The target is a cyclic nucleotide-binding protein from Vibrionaceae.

Target sequence: MKNIESVCSFFEGLGITHPERYFSTFSTSLVDESCVLLRQGEEQTHAFYLVSGILKACHYSDSGVERCKEFYFPQSLCILFSSWIEHRESSYQIESLTKVEFIKVPMSMLNSQEWVNTKIQLLEQQLLYKEKKESFFLLNTHEERYKHLVNDFPHWVKHLTSVDIANYMGISPVSLSRIKNRINNC

Starting binder sequence: SSIFSDISSAFEKAAPNYDFDDKEAKKEAASAFSESEDFAELRKKYSGPDIQKFQFALNFLFLGIL

All structures and binding outcomes here are computed, not measured.

The first step makes two mutations in the starting binder, F39→Y/Q52→S, and as far as binding the target goes, the pair is predicted to be beneficial. In the binder's third helix, Y39 keeps the old ring's contacts with target F73 and P74 and adds a hydrogen bond to the P74 backbone. In the fourth helix, the shorter S52 stays against target L128 and Y129, meets K132, and hydrogen bonds to the backbone of Q125. Either new bond could contribute. Both mutations are carried into the parent sequence, the best design so far.

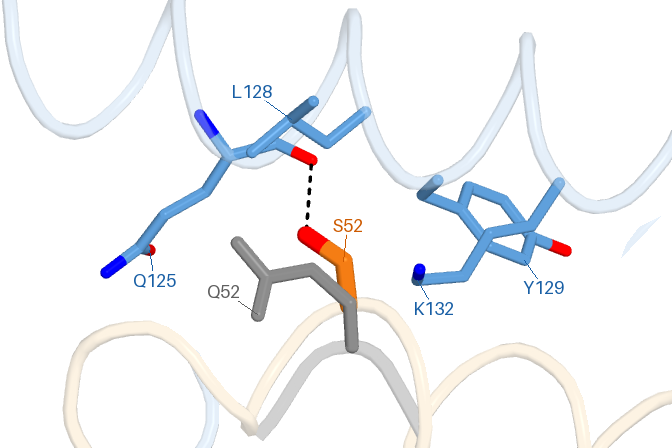
Binder Q52→S beside target Q125, L128, Y129 and K132, with the old side chain gray, the new one orange and the target residues blue. These views use one predicted model apiece and draw its polar contacts as dashes; only those that persist from model to model count as bonds in the text.

Next comes L63→A in the fourth helix, which raises predicted binding. Leucine rests against target C68, K69 and F71, whereas alanine only grazes F71. Elsewhere, binder E12 gains a salt bridge to target K158, and the backbone of binder L61 gains a hydrogen bond to target W156. Removing bulk may let the binder settle more comfortably. A63 joins Y39 and S52 in the parent sequence.

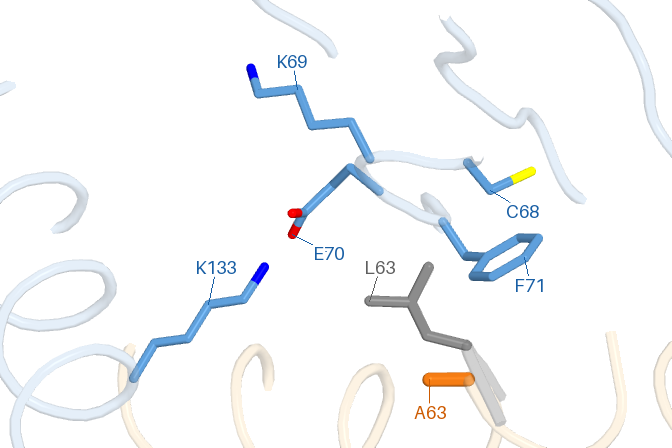
Binder L63→A near target C68, K69, E70 and F71.

The computed binding call for S52→Q is a loss. The restored glutamine still touches target Q125, L128 and Y129, but lacks serine's hydrogen bond to the Q125 backbone. This reversion isolates position 52 and suggests that a short hydroxyl side chain fits this target helix better than a long amide. S52 stays.

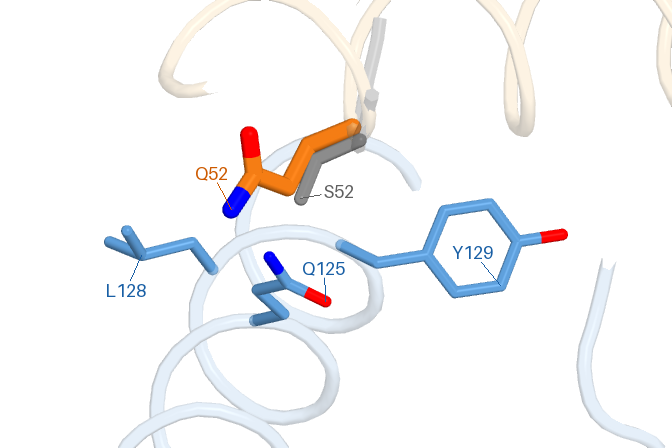
Binder S52→Q with target Q125, L128 and Y129.

For binding the target, F4→L/L61→Q is predicted to be strongly detrimental. Position 4, in the binder's first helix, still meets target F153. Position 61, in the fourth, still meets target W156 but loses its backbone hydrogen bond there. A smaller hydrophobe and a polar amide may cover this aromatic patch poorly, though their effects cannot be separated. Neither is kept.

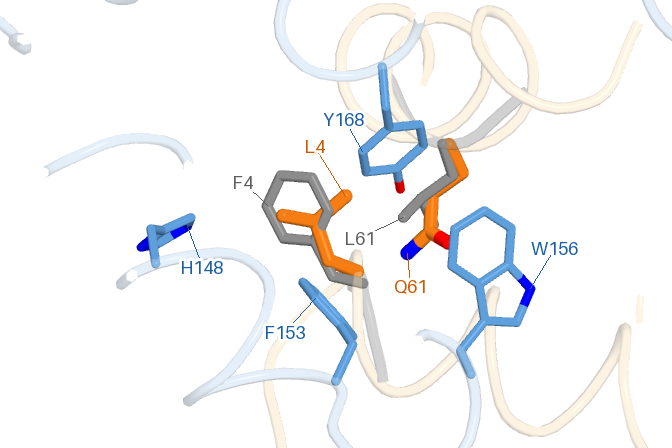
Binder F4→L/L61→Q among target H148, F153, W156 and Y168.

Here Y39→V sharply lowers modelled binding. Valine makes no lasting contact with the target, giving up F73, P74 and the backbone hydrogen bond, and binder F33 also loses touch with target F73. The short, branched side chain probably cannot span the distance to this loop, so the parent sequence keeps Y39.

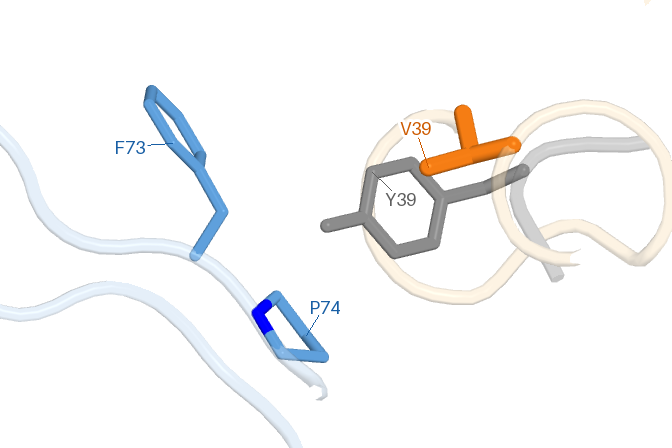
Binder Y39→V opposite target F73 and P74.

The predicted call for S52→P/G64→L, both in the fourth helix, is a loss of binding. Proline remains against target Q125, L128 and Y129 but cannot donate serine's hydrogen bond, and it may strain the helix. L64 reaches target L160 and Y168, where glycine made little contact. Those added contacts do not rescue the pair, which is dropped.

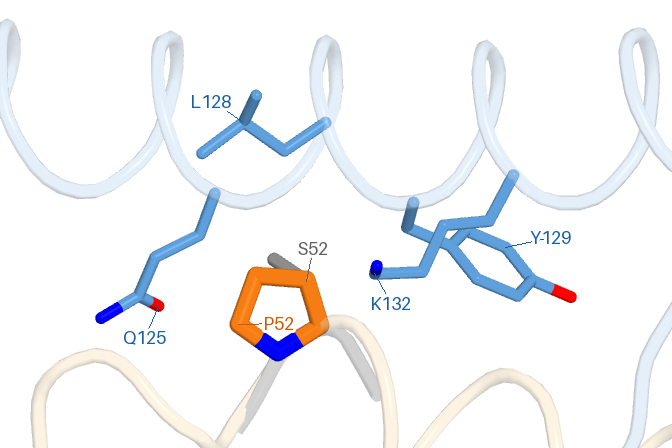
Binder S52→P alongside target Q125, L128, Y129 and K132.

As far as binding goes, L61→Q/L66→F is expected to be detrimental. At the binder's tail, F66 touches target F71 and L97 just as leucine does. Q61 shifts from target W156 to F153, and binder S8 and F11 also let go of W156. Disturbed packing around that tryptophan is a plausible cause, although neither mutation is isolated. Both leucines remain.

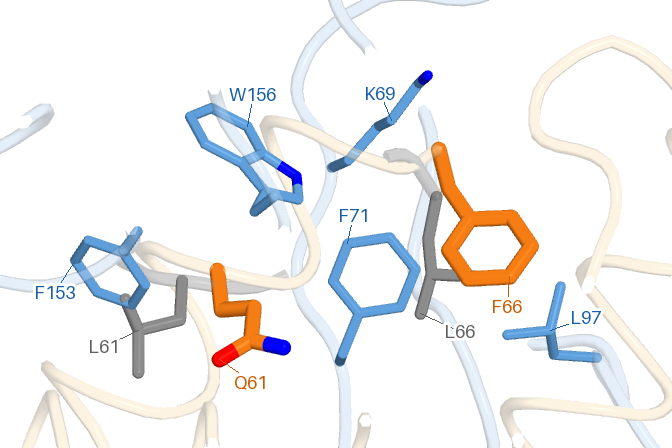
Binder L61→Q/L66→F with target F71, L97, F153 and W156.

In the next step, F4→L/F62→M lowers computed binding. L4 retains contact with target F153. In the binder's fourth helix, F62 touches both target F73 and W156, while methionine keeps only F73. A flexible chain may bridge two aromatic residues less well than a rigid ring, but the smaller residue at position 4 could also matter. The parent sequence is unchanged.

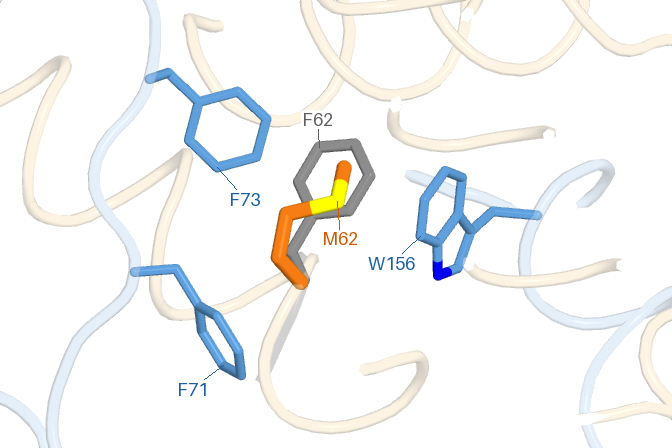
Binder F62→M near target F71, F73 and W156.

The predicted binding call for F4→Y is no change. Tyrosine lies against target F153 as phenylalanine does, and its hydroxyl finds no hydrogen bond partner on the target. Either ring appears acceptable, and the parent sequence retains F4.

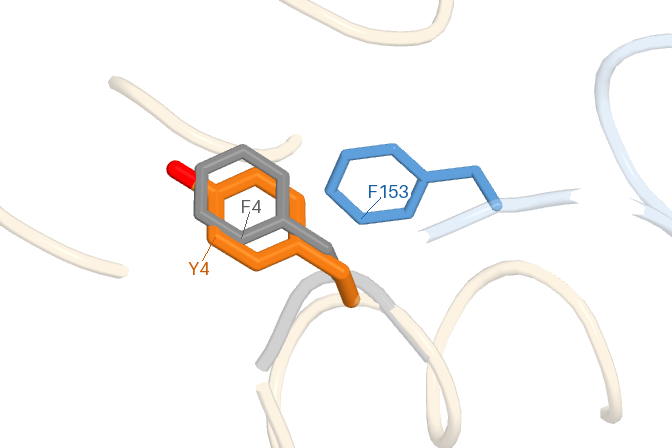
Binder F4→Y beside target F153.

In terms of modelled binding, Y18→M/S34→A is neutral. In a binder loop, M18 gives up tyrosine's contact with target H159. In the second helix, A34 preserves serine's contacts with target I54 and P74. Unless opposing effects cancel, neither the ring at 18 nor the hydroxyl at 34 seems essential. The pair is not carried forward.

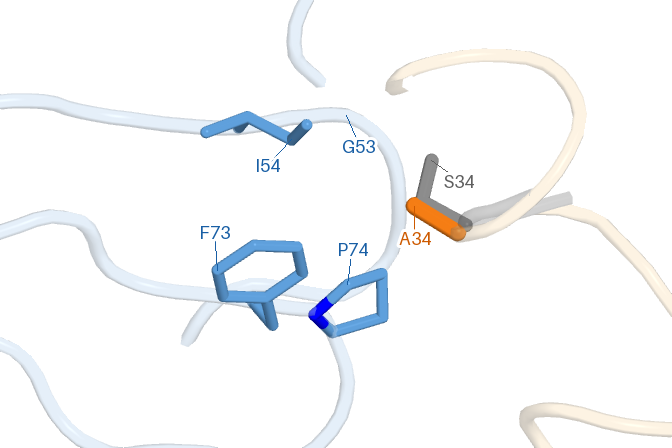
Binder S34→A with target G53, I54, F73 and P74.

Here the double reversion Y39→F/S52→Q greatly lowers predicted binding. Both positions keep their target neighbors, but the hydrogen bonds to the backbones of target P74 and Q125 disappear. The loss is larger than for S52→Q alone, which suggests that the Y39 hydroxyl makes a contribution of its own. Y39 and S52 stay.

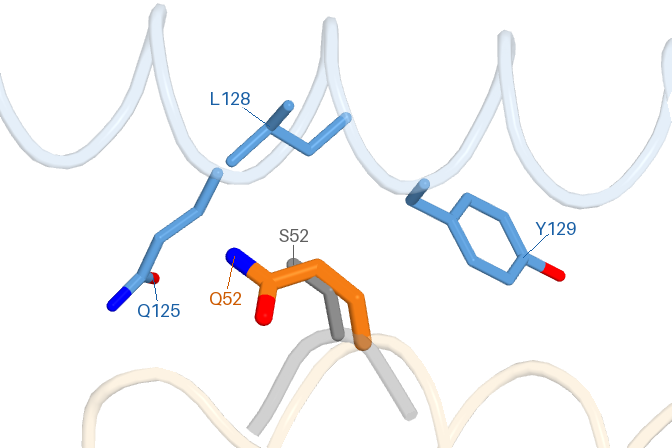
Binder S52→Q next to target Q125, L128 and Y129.

For S34→A/F62→M, the computed binding call is a loss. A34 again holds target I54 and P74, and M62 again keeps target F73 while losing W156. Since S34→A is tolerated in an earlier pair, suspicion falls on the methionine, though this is indirect evidence. Neither mutation is adopted.

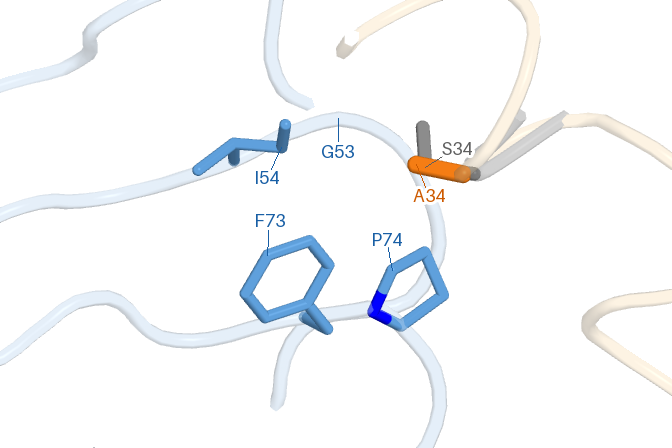
Binder S34→A near target G53, I54, F73 and P74.

As far as binding the target goes, K27→R/F62→M is predicted to be highly detrimental. In the binder's second helix, arginine preserves lysine's salt bridge to target E33 and its contact with L97. M62 touches target F71 and F73 but not W156, which also loses binder S8 and F11. The salt bridge from binder K26 to target D164 goes too. These wider losses may explain the cost of two seemingly conservative mutations, and both are discarded.

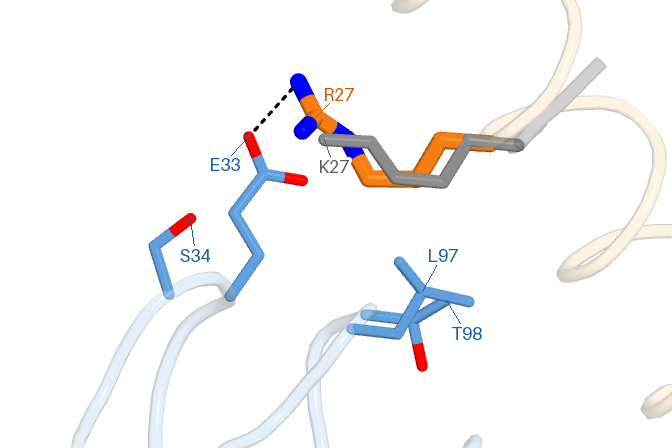
Binder K27→R beside target E33, L97 and T98.

Next, Y18→S/R43→Y steeply lowers expected binding. S18 no longer reaches target H159. In the third helix, Y43 keeps arginine's contact with target Q75 and a hydrogen bond to its backbone. Farther away, target W156 loses its contact with binder S8 and its bond to binder L61. The local contacts do not explain so large a drop, given that losing the same H159 contact is tolerated earlier. The parent sequence stands.

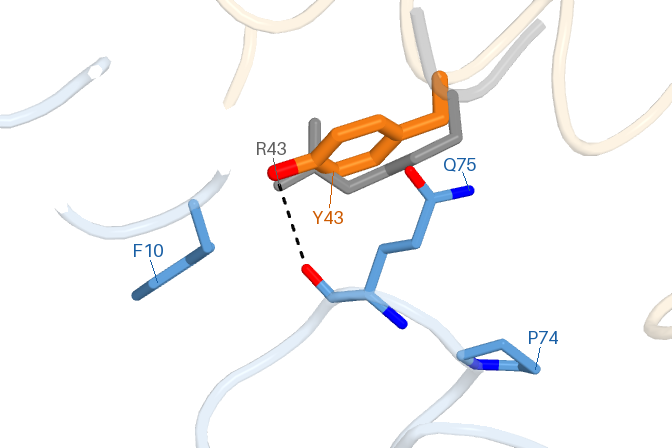
Binder R43→Y with target F10, P74 and Q75.

The modelled binding call for E12→D/K27→I is no change. In the first helix, the shorter D12 loses the salt bridge to target K158 and only brushes H155. I27 loses the bridge to target E33 but still leans on L97. These charge pairs may be worth little, as is common when water competes for them. The parent sequence keeps E12 and K27.

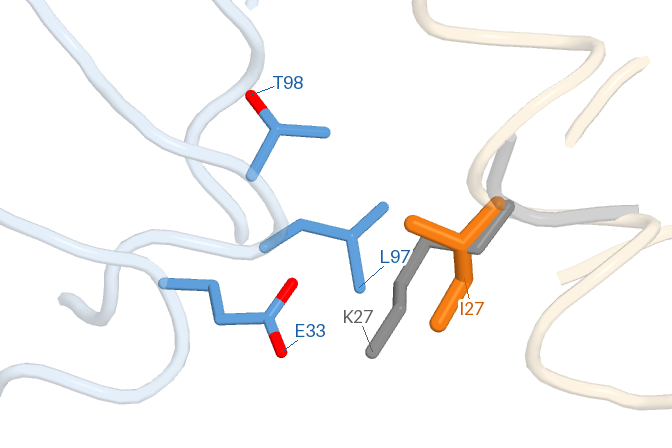
Binder K27→I near target E33, L97 and T98.

For binding, K27→F/N59→H is computed to be severely detrimental. F27 keeps target L97 and loses the E33 salt bridge, much like the tolerated isoleucine. In the fourth helix, N59 hydrogen bonds to target E70 and the F71 backbone, whereas histidine makes neither bond and lies against Y129 and K133 instead. Losing the amide's hold on the target strand is the likelier cause, though a bulky ring at 27 may contribute. The pair is set aside.

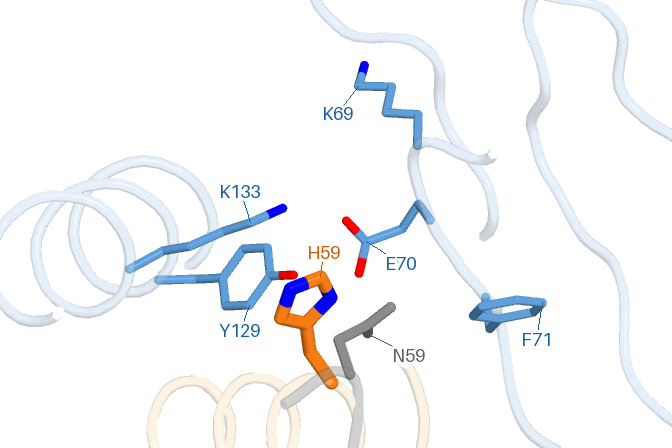
Binder N59→H among target E70, F71, Y129 and K133.

Here K26→N, in the second helix, lowers predicted binding. Lysine forms a salt bridge with target D164, while the shorter, uncharged asparagine finds no stable partner. The links from binder E12 to target K158 and from the binder L61 backbone to target W156 also vanish, but both are missing in a neutral step as well. That points to the D164 bridge as the more important loss, and K26 is retained.

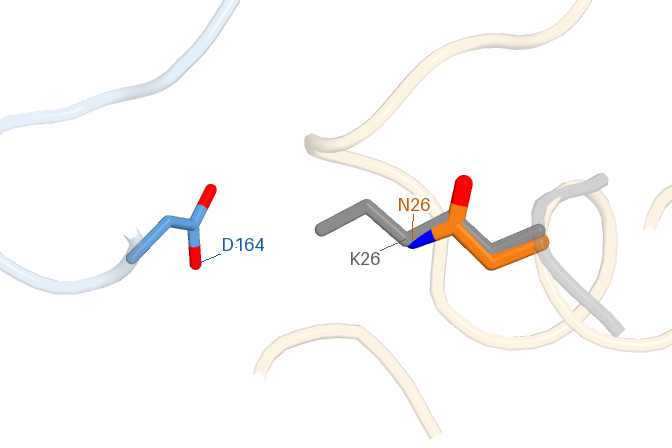
Binder K26→N opposite target D164.

The best design overall carries F39→Y/Q52→S/L63→A. It is predicted to bind far better than the starting binder, with a confidently modelled interface.

Final binder sequence: SSIFSDISSAFEKAAPNYDFDDKEAKKEAASAFSESEDYAELRKKYSGPDISKFQFALNFLFAGIL

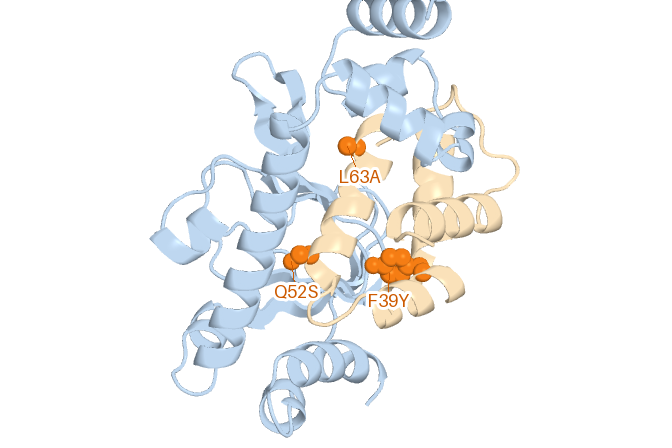
The whole final complex, with the target pale blue, the binder pale orange, and the side chains from F39→Y/Q52→S/L63→A as orange spheres.

Against this target, the predictions favor a binder that combines close packing with hydrogen bonds to the target backbone. The clearest preferences are tyrosine at binder position 39, reaching the target's F73 and P74 loop, and serine at 52, bonding to target Q125. Single mutations also support alanine over leucine at 63 and a long, positive side chain at 26, facing target D164.

Evidence from paired mutations is less certain, but it favors keeping binder N59 for its bonds to target E70 and F71, hydrophobic L61 and aromatic F62 around target W156, and possibly R43 beside target Q75. There appears to be more freedom at binder position 4, which accepts tyrosine, and at 12, 18, 27 and 34, where some substitutions leave predicted binding steady.

The predictions disfavor removing the ring or hydroxyl at binder position 39, lengthening the side chain at 52, restoring bulk at 63, and trading lysine for a short neutral residue at 26. More tentatively, they argue against histidine at 59, a polar residue at 61 and methionine at 62.